# Shaping a nanobody against a bacterial DUF192 protein

The starting design is a 122-residue nanobody set against a bacterial DUF192 domain-containing protein. All structures and binding effects here are computed, and none comes from experiment.

Target sequence: MKIRTHLKSGMKLVDMKLCGTSLQVEVASTPAEKQKGLMFRQALPENQGMLFRFNKPQQVSFWMDNTAIPLDVGFFTGDGKLREVHSLKPFDLNSVSSKRKDIQYALEVNRGWFKHHCQ

Starting nanobody: QVQLQESGGGLVQAGGSLRLSCAASGNLSRFFAAGWYRQAPGKEREFVAGIFNDGETYYADSVKGRFTISRDNAKNTVYLQMNSLKPEDTAVYYCAVVERTTEGPGGGYSYWGQGTQVTVSS

Predicted starting complex, target first:
Amino acid sequence: MKIRTHLKSGMKLVDMKLCGTSLQVEVASTPAEKQKGLMFRQALPENQGMLFRFNKPQQVSFWMDNTAIPLDVGFFTGDGKLREVHSLKPFDLNSVSSKRKDIQYALEVNRGWFKHHCQ
Amino acid sequence: QVQLQESGGGLVQAGGSLRLSCAASGNLSRFFAAGWYRQAPGKEREFVAGIFNDGETYYADSVKGRFTISRDNAKNTVYLQMNSLKPEDTAVYYCAVVERTTEGPGGGYSYWGQGTQVTVSS
């Protein structure tokens, strides 16, 4: 795992592998980091994403307020298993909520990433 | 309840400058974030500039180096200094502010102004 300690957002860039594909993610752990998310970003490079960590299993909701990038979000349980994938419409004020109540991680990537790499 | 009032729009010649202001009413002591968006007739709304409460800023590539976003926390006011204006900057400019929340990633409750027209003549 390769860690870069300084990003524009202040979040760490972490190497991870999912569905046989390597990607780099910024990790959002604090409430402020999670609220910031990808807000105001204009693009997300291919095979980069944002990983959201939650302190306990829970139902999670994602907004695309002030977020222009077409994204998909994957919801994971604490064991690291991908359970749900949802599409996120840019600037959509309606939240997208997990169906499960035991989500502990979420990964935002460019729209179509999961279909392309995890099928 | 937060109400936003934009001001500072108008008609300006290319190469000129304008400063937009967005004043918030209702006693929000601090915003998590504030931003400026614009929309030209027949086009989708596009991001212009954003600023977080920690001072981090973002700009659309089309305005970098020409526009500067800032805020006055004591007045709950956000500014957009627009220099070297071009005809393609013509649009209605909207202010948005985002409340601090613990509800979920990627957002919060946003409040939007009604917009102020900026017209840049050649």
């Amino acid at each position: 795992m390769k860690i870069r300690t300084h990003l524009k957002s202040g979040m760490k860039l972490v190497d991870m592998k999912l569905c046989g594909t390597s990607l780099q993610v910024e990790v959002a752990s604090t409430p402020a980091e999670k609220q910031k998310g990808l807000m105001f970003r204009q693009a997300l490079p291919e095979n980069q994403g944002m990983l959201f960590r939650f302190n306990k299993p829970q139902q999670v909701s994602f907004w695309m307020d002030n977020t222009a990038i077409p994204l998909d979000v994957g919801f994971f349980t604490g064991d690291g298993k991908l359970r749900e994938v949802h599409s996120l419409k840019p600037f959509d004020l309606n939240s997208v909520s997990s169906k499960r109540k035991d989500i502990q991680y979420a990964l935002e990537v460019n729209r179509g990433w999961f279909k392309h790499h995890c099928q | 309840q937060v109400q936003l009032q934009e001001s500072g729009g108008g008609l300006v010649q290319a190469g000129g400058s304008l400063r937009l202001s967005c004043a918030a009413s209702g006693n929000l002591s601090r915003f998590f974030a504030a931003g400026w968006y614009r929309q030209a007739p027949g086009k989708e709304r596009e991001f212009v500039a954003g600023i977080f409460n920690d001072g981090e800023t973002y700009y659309a590539d089309s305005v970098k180096g020409r526009f500067t976003i800032s805020r006055d926390n004591a007045k709950n006011t956000v500014y957009l200094q627009m220099n070297s204006l071009k005809p393609e900057d013509t649009a209605v400019y909207y202010c948005a502010v985002v409340e601090r929340t613990t509800e979920g990633p990627g957002g919060g409750y946003s409040y939007w102004g009604q917009g102020t027209q900026v017209t840049v003549s050649s």

Numbering runs sequentially along each chain, without an antibody scheme. The binder's CDR1 rests F32 on a short target helix, while CDR2 packs against the target's M39 and F40 and offers D54 and E56 as salt-bridge partners for its K36. Framework residues add contacts at the target's Q42, N66 and F91. CDR3 lies between the helix and the target's W63 loop, held largely by backbone hydrogen bonds.

Substitutions always belong to the binder. Each round is compared with the baseline, the best design so far.

## Round 1: G104Y, G106N and Y109A

In CDR3, G104 grazes the target's Q35, S61 and W63, G106 pairs its backbone with the target's K34, and Y109 has no steady contact. With these substitutions, affinity is predicted to increase, and all three enter the baseline.

Y104 packs on the target's S61 and W63, while A109 only brushes D65. N106 hydrogen-bonds to the target's E108 and the backbone of L38 and W63. An amide can both donate and accept hydrogen bonds, which plausibly suits this site, but the credit cannot be divided here.

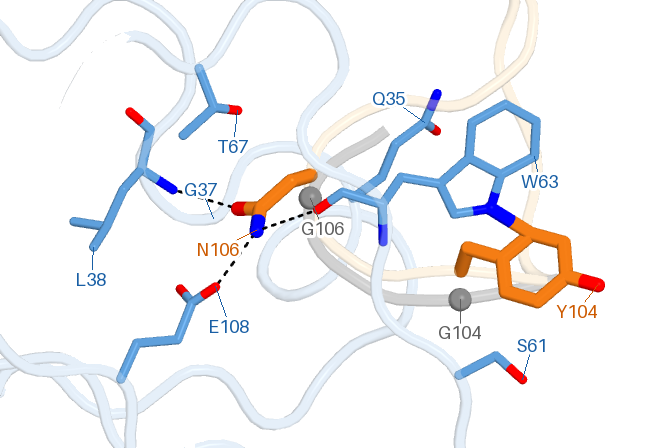
G106N and G104Y near the target's L38, S61, W63 and E108, with old side chains gray, new ones orange and target residues blue. The close-ups each come from a single predicted structure, whose polar contacts are dashed; the text goes by what most predictions agree on, which may be fewer bonds.

## Round 2: N106I

N106 makes the polar contacts just described. For isoleucine here, predicted binding is lower, so asparagine stays.

I106 packs on the target's K34, F52, F54 and F62, taking up partners that the binder's P105 also had. The loop appears to shift, and the added hydrophobic contact probably fails to repay the lost side-chain hydrogen bonds.

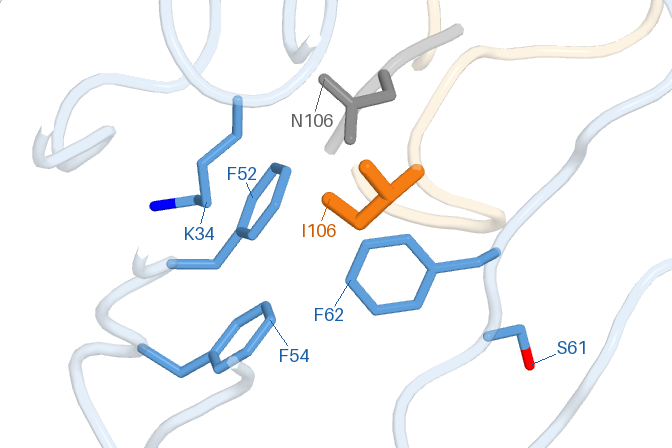
N106I near the target's K34, F52, F54 and F62, with the old binder laid onto the new pose.

## Round 3: P105F

P105 in CDR3 packs on the target's K34, F52 and F62 and pairs its backbone with W63. The prediction for phenylalanine is enhanced binding, and it joins the baseline.

F105 keeps those partners and adds the target's F54 and V60. The larger ring likely fills this aromatic pocket better. Unlike proline, it also has a backbone NH, consistent with a new backbone bond to the target's S61.

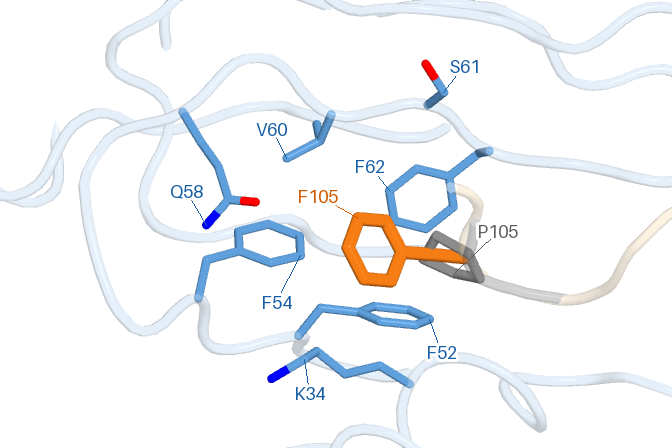
P105F among the target's K34, F52, F54, V60 and F62.

## Round 4: F32Y

F32 in CDR1 lies against the target's A32, Q35, K36 and M39. Carrying tyrosine, the binder is expected to attach far less firmly, and the substitution is dropped.

Y32 hydrogen-bonds to the backbone of the target's A32 but no longer packs on M39, and the binder's Y58 loses its hydrogen bond to R41. The hydroxyl may displace a closely fitted ring, although the contacts hardly explain so large a penalty.

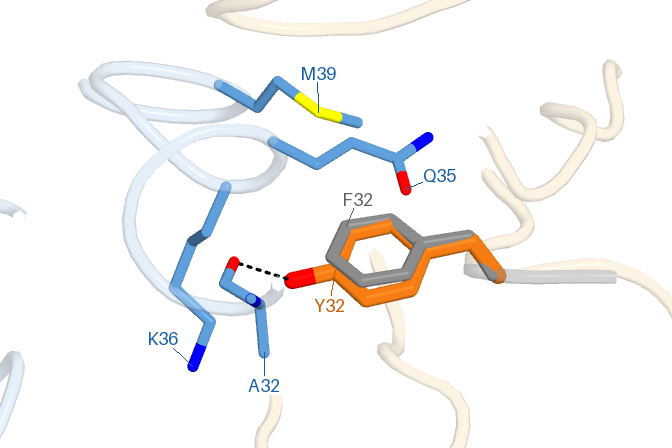
F32Y beside the target's A32, Q35, K36 and M39.

## Round 5: N106A

In the current baseline, N106 hydrogen-bonds to the target's T67, E108 and the backbone of L38 and W63. With alanine, the modelled hold loosens, so N106 remains.

A106 keeps the backbone bond to the target's K34 and packs on F52 and F62, but a methyl group cannot replace the amide's bonds. As with isoleucine, their loss is the likely cost.

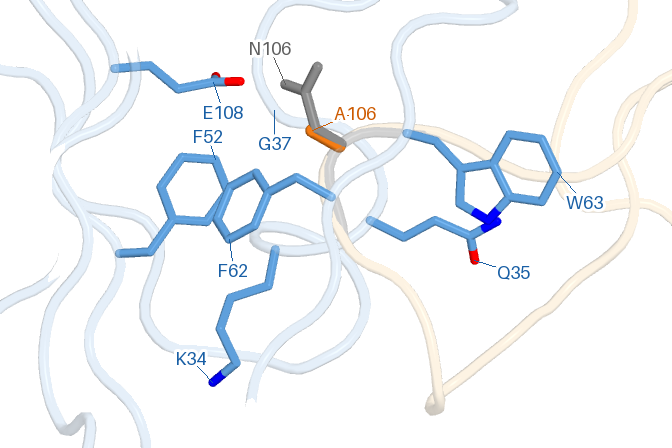
N106A near the target's K34, F52, F62, W63 and E108.

## Round 6: T57I, T101V and G108T

T57 in CDR2 has a backbone hydrogen bond with the target's K8. In CDR3, T101 bonds to and packs on the target's Q35, while G108 skims Q35, W63 and N66. Together these substitutions greatly weaken predicted binding, and none is kept.

The variant has no reliable modelled placement, so there are no new contacts to interpret and no single substitution to blame.

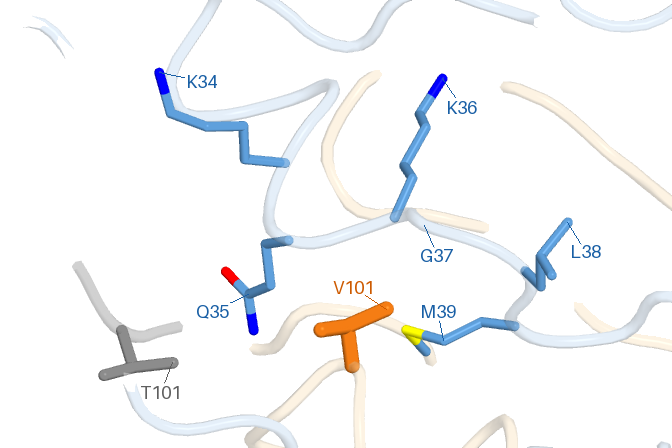
T101V near the target's K34, Q35 and K36, with the variant laid onto the earlier design's pose.

## Round 7: Y104G

Y104 packs on the target's S61, W63 and S95. On a return to glycine, predicted affinity stays about the same, and the baseline keeps tyrosine.

G104 only grazes the target's S61 and W63. The ring therefore seems to contribute little, which points toward the other round 1 substitutions as the source of that gain. A visible contact need not be an important one.

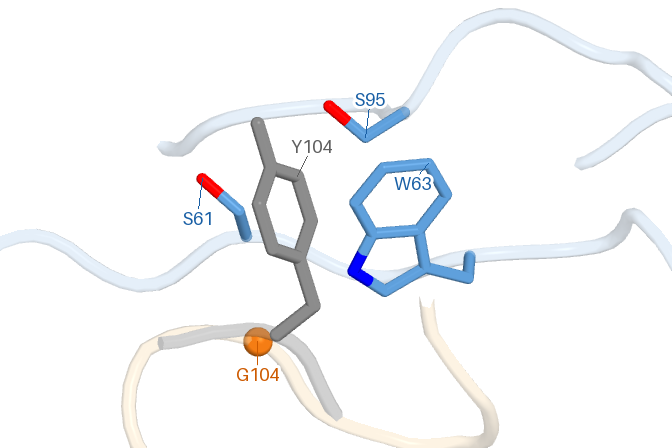
Y104G beside the target's S61, W63 and S95.

## Round 8: E103R, F105R and G107K

In CDR3, E103 brushes the target's S61, F105 fills the aromatic pocket, and G107 bonds through its backbone to the target's Q35. For this trio, computed binding is lower, and the baseline stands.

R103 finds no steady partner, R105 only skims the target's F54 and Q58, and K107 lies on W63. Both the pocket packing and the Q35 bonds from position 107 disappear, and either loss could matter.

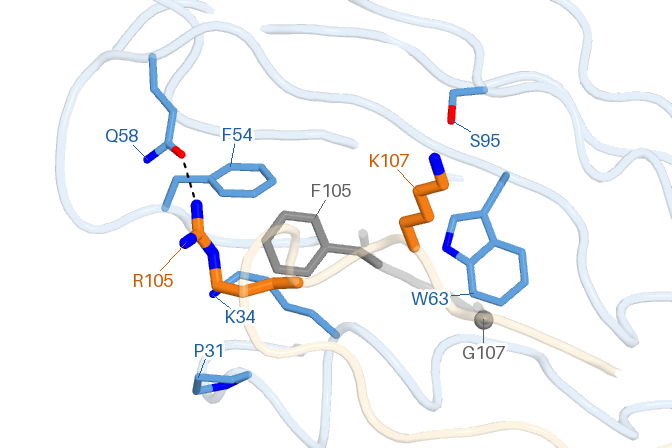
F105R and G107K near the target's F54, Q58 and W63, with the old binder laid onto the new pose.

## Round 9: F105K

F105 packs on the target's K34, F52, F54, V60 and F62. The prediction for lysine is reduced binding, so phenylalanine stays.

K105 preserves the backbone bonds and all of that packing except V60. A flexible, charged chain probably fills a hydrophobic pocket less well than a flat ring, especially beside the target's positive K34.

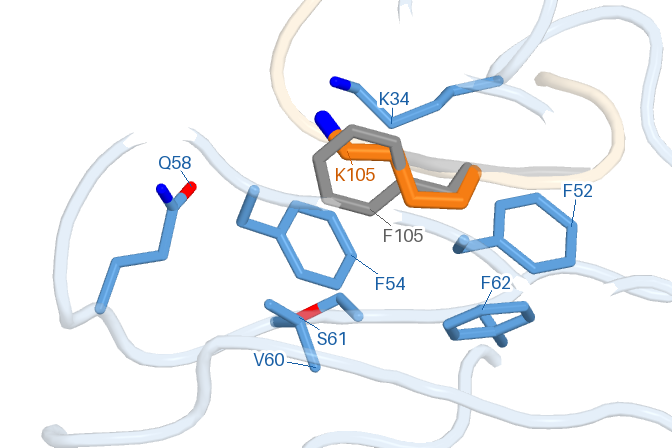
F105K among the target's K34, F52, F54, V60 and F62.

## Round 10: F32L

F32 spans the target's A32, Q35, K36 and M39. Carrying leucine, the binder is expected to attach less firmly, and F32 is retained.

L32 reaches the target's Q35 and M39 but not A32 or K36. Taken with the tyrosine result, this suggests that the site favors phenylalanine's particular shape, broad and without a polar tip.

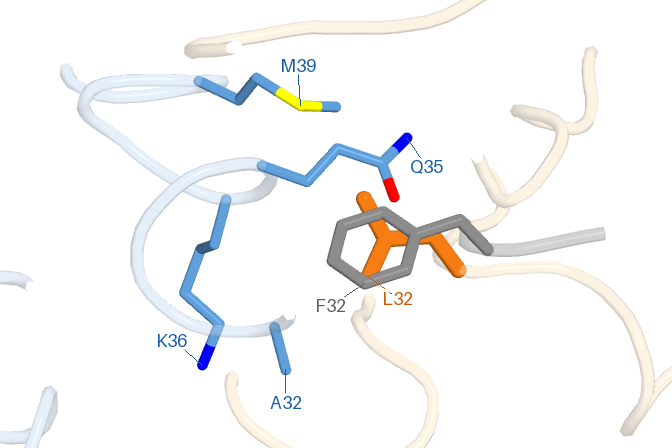
F32L beside the target's A32, Q35, K36 and M39.

## Round 11: G50L

G50 in CDR2 lies in faint contact with the target's F40. With leucine, the modelled hold loosens sharply, so glycine stays.

L50 does pack on F40, but the binder's A33 loses that same partner, its F52 leaves the target's M39, and its D54 loses the salt bridge to K36. Glycine probably leaves the room F40 needs, and a bulky side chain wedges the surfaces apart.

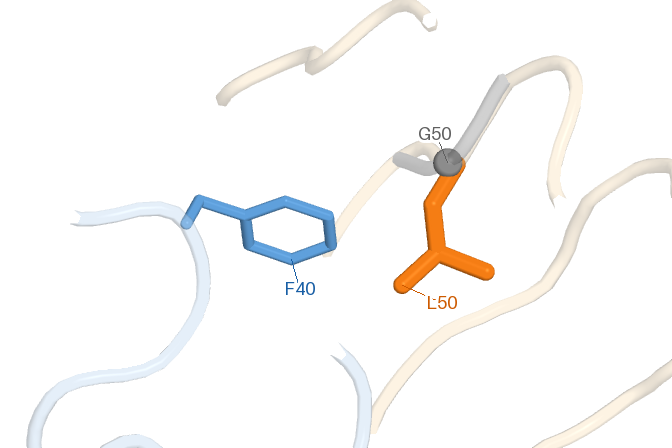
G50L against the target's F40, with the old binder laid onto the new pose.

## Round 12: I51V, T57I and N106H

In CDR2, I51 grazes the target's F40 and T57 bonds to its K8, while N106 holds its polar network in CDR3. This combination greatly weakens predicted binding and is discarded.

V51 still grazes F40, and I57 has no steady contact. H106 keeps bonds to the target's L38, T67 and E108 but loses the one to W63. Histidine's bulk may strain the site, but T57I, also present in round 6, is another suspect.

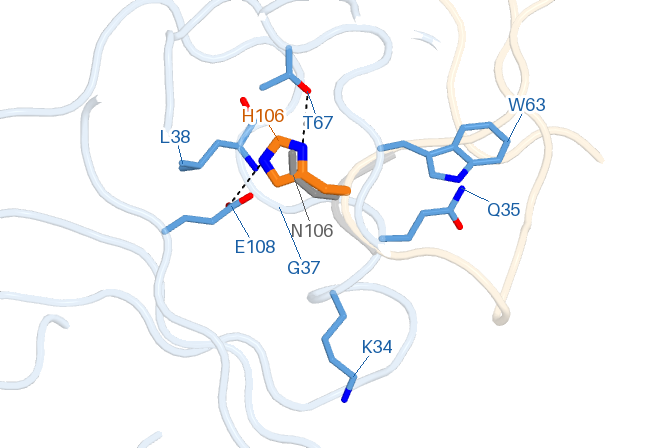
N106H near the target's L38, W63, T67 and E108.

## Round 13: T101R

T101 packs on the target's Q35 and hydrogen-bonds to it through the backbone. With arginine, affinity is predicted to increase, and R101 enters the baseline.

R101 keeps the backbone bond but forms no salt bridge. The binder's Y104 now packs on Q35 in place of S61 and S95, and its S110 gains a backbone bond to the target's D65. The benefit may come from CDR3 settling differently, though the contacts give no clear explanation.

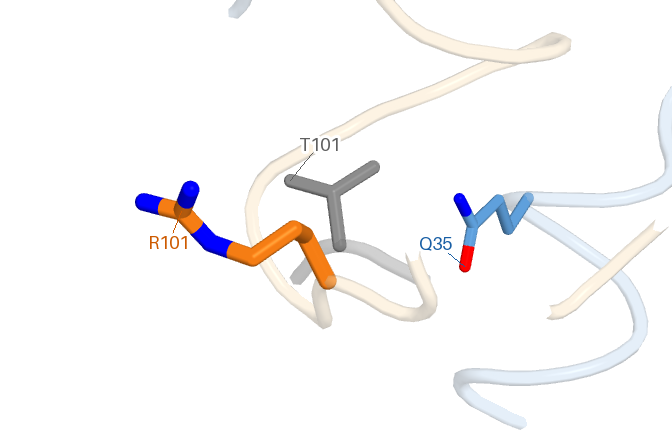
T101R beside the target's Q35.

## Round 14: Y104I, G107R and S110H

In CDR3, Y104 packs on the target's Q35 and W63, G107 bonds to Q35, and S110 bonds to D65 and N66. For these substitutions, computed binding is much lower, and none is carried forward.

I104 makes only glancing contacts, R107 lies on the target's W63, and H110 packs on W63 and D65, keeping a D65 bond. The binder's F105 loses the target's K34 and F54. As in round 8, replacing G107 accompanies an apparent loop shift, though its role is not isolated.

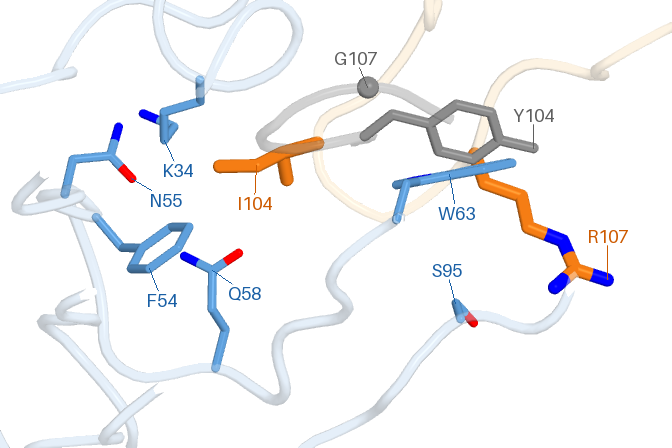
Y104I and G107R near the target's K34, F54 and W63, with the old binder laid onto the new pose.

## Round 15: V98H

V98 in CDR3 lightly touches the target's Q35, M39 and N66. The prediction for histidine is little change in binding, and the baseline keeps valine.

H98 packs on the target's M39 and hydrogen-bonds to N66. Meanwhile, the binder's Y37 loses its own N66 bond and F32 loses part of its helix contact, so gains and losses plausibly cancel.

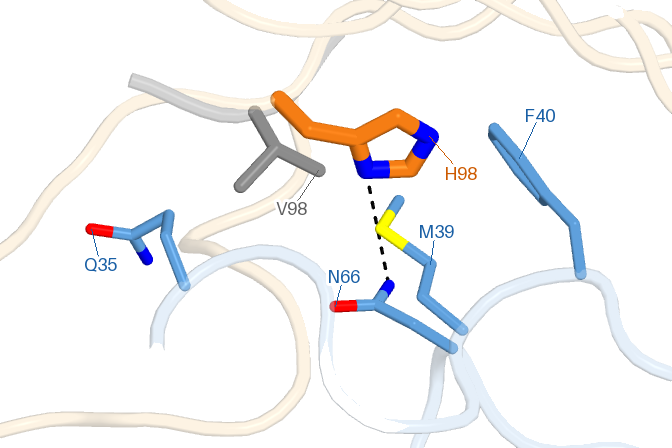
V98H near the target's Q35, M39, F40 and N66.

## Round 16: N106Y

N106 links the target's L38, W63, T67 and E108. Carrying tyrosine, the binder is expected to attach far less firmly, so asparagine stays.

Like isoleucine, Y106 moves onto the target's K34, F54 and F62 and gives up the polar network. The binder's Y104 and F105 also lose contacts. The ring is probably too large for asparagine's niche and competes for the pocket F105 uses.

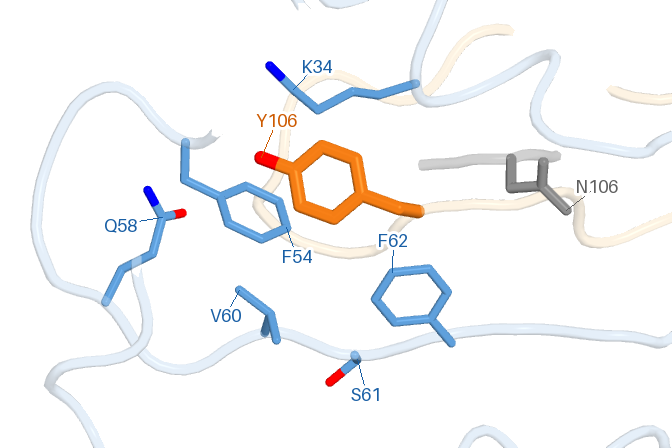
N106Y near the target's K34, F54 and F62, with the old binder laid onto the new pose.

## Round 17: F32L, N106D and G107D

F32 rests on the target's helix, N106 makes its polar network, and G107 bonds to the target's Q35. With these substitutions, the modelled hold loosens greatly, and the baseline stands.

L32 packs only on Q35, D106 loses the network, and D107 lies on the target's W63. Aspartate lacks asparagine's side-chain donor and may be repelled by the target's E108. However, F32L was already unfavorable alone, so the blame may be shared.

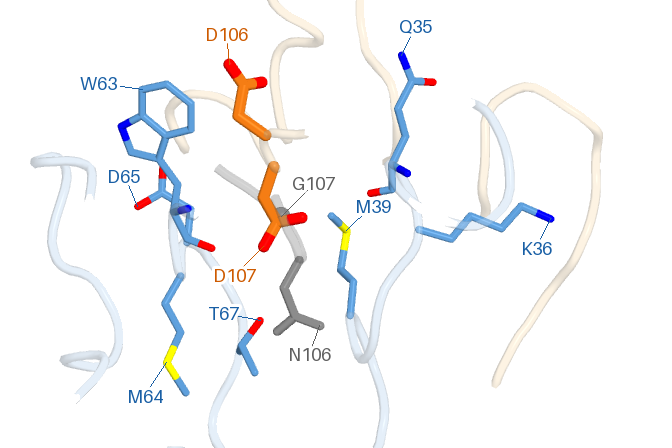
N106D and G107D near the target's Q35, W63 and D65, with the old binder laid onto the new pose.

## Round 18: I51N

I51 in CDR2 is only in marginal contact with the target's F40. Asparagine leaves predicted binding about as it is and is not adopted.

N51 is just as marginal, and the binder's Y104 loses its packing on the target's Q35. This side chain probably has little direct role at the interface.

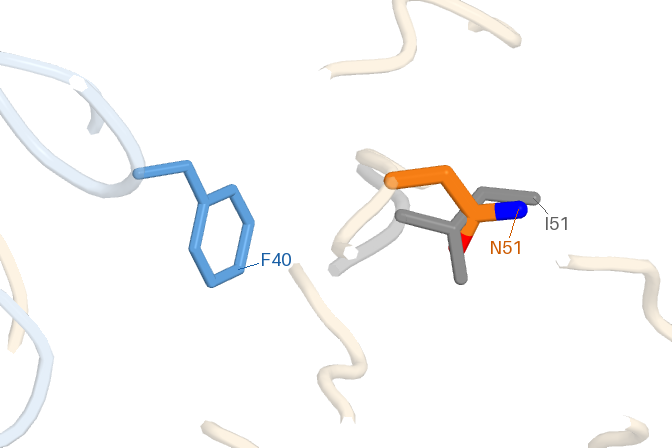
I51N near the target's F40.

## What this target wants from a binder

The best design is the round 13 baseline, carrying T101R, G104Y, P105F, G106N and Y109A. It is predicted to bind far better than the start, with a confidently modelled interface.

Final nanobody: QVQLQESGGGLVQAGGSLRLSCAASGNLSRFFAAGWYRQAPGKEREFVAGIFNDGETYYADSVKGRFTISRDNAKNTVYLQMNSLKPEDTAVYYCAVVERRTEYFNGGASYWGQGTQVTVSS

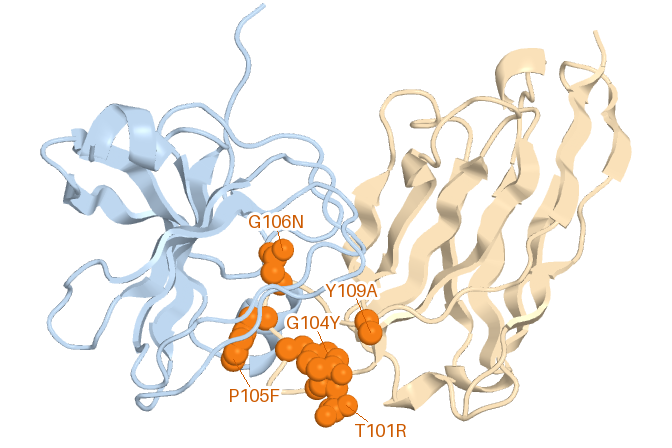
The final complex, with the target pale blue, the binder pale orange and side chains that differ from the start as orange spheres.

The predictions favor two neighboring CDR3 anchors with different chemistry. Binder position 105 suits phenylalanine, which fills the pocket around the target's F54, V60 and F62. Position 106 suits asparagine, whose compact amide reaches the target's T67, E108 and nearby backbone. Arginine is preferred over threonine at 101, for unclear reasons.

Elsewhere, the predictions favor keeping the binder's F32 on the target helix and G50 beside the target's F40. The binder's D54 and E56 remain paired with the target's K36, though neither was varied. Keeping G107 against the target's Q35 looks prudent, but it was only replaced in combinations. Binder positions 51, 98 and 104 tolerate the single changes tried against the baseline.

The predictions disfavor a positive charge at 105, nonpolar or bulky replacements at 106, tyrosine or leucine at 32, and bulk at 50, where an added contact comes at the expense of those already holding the interface.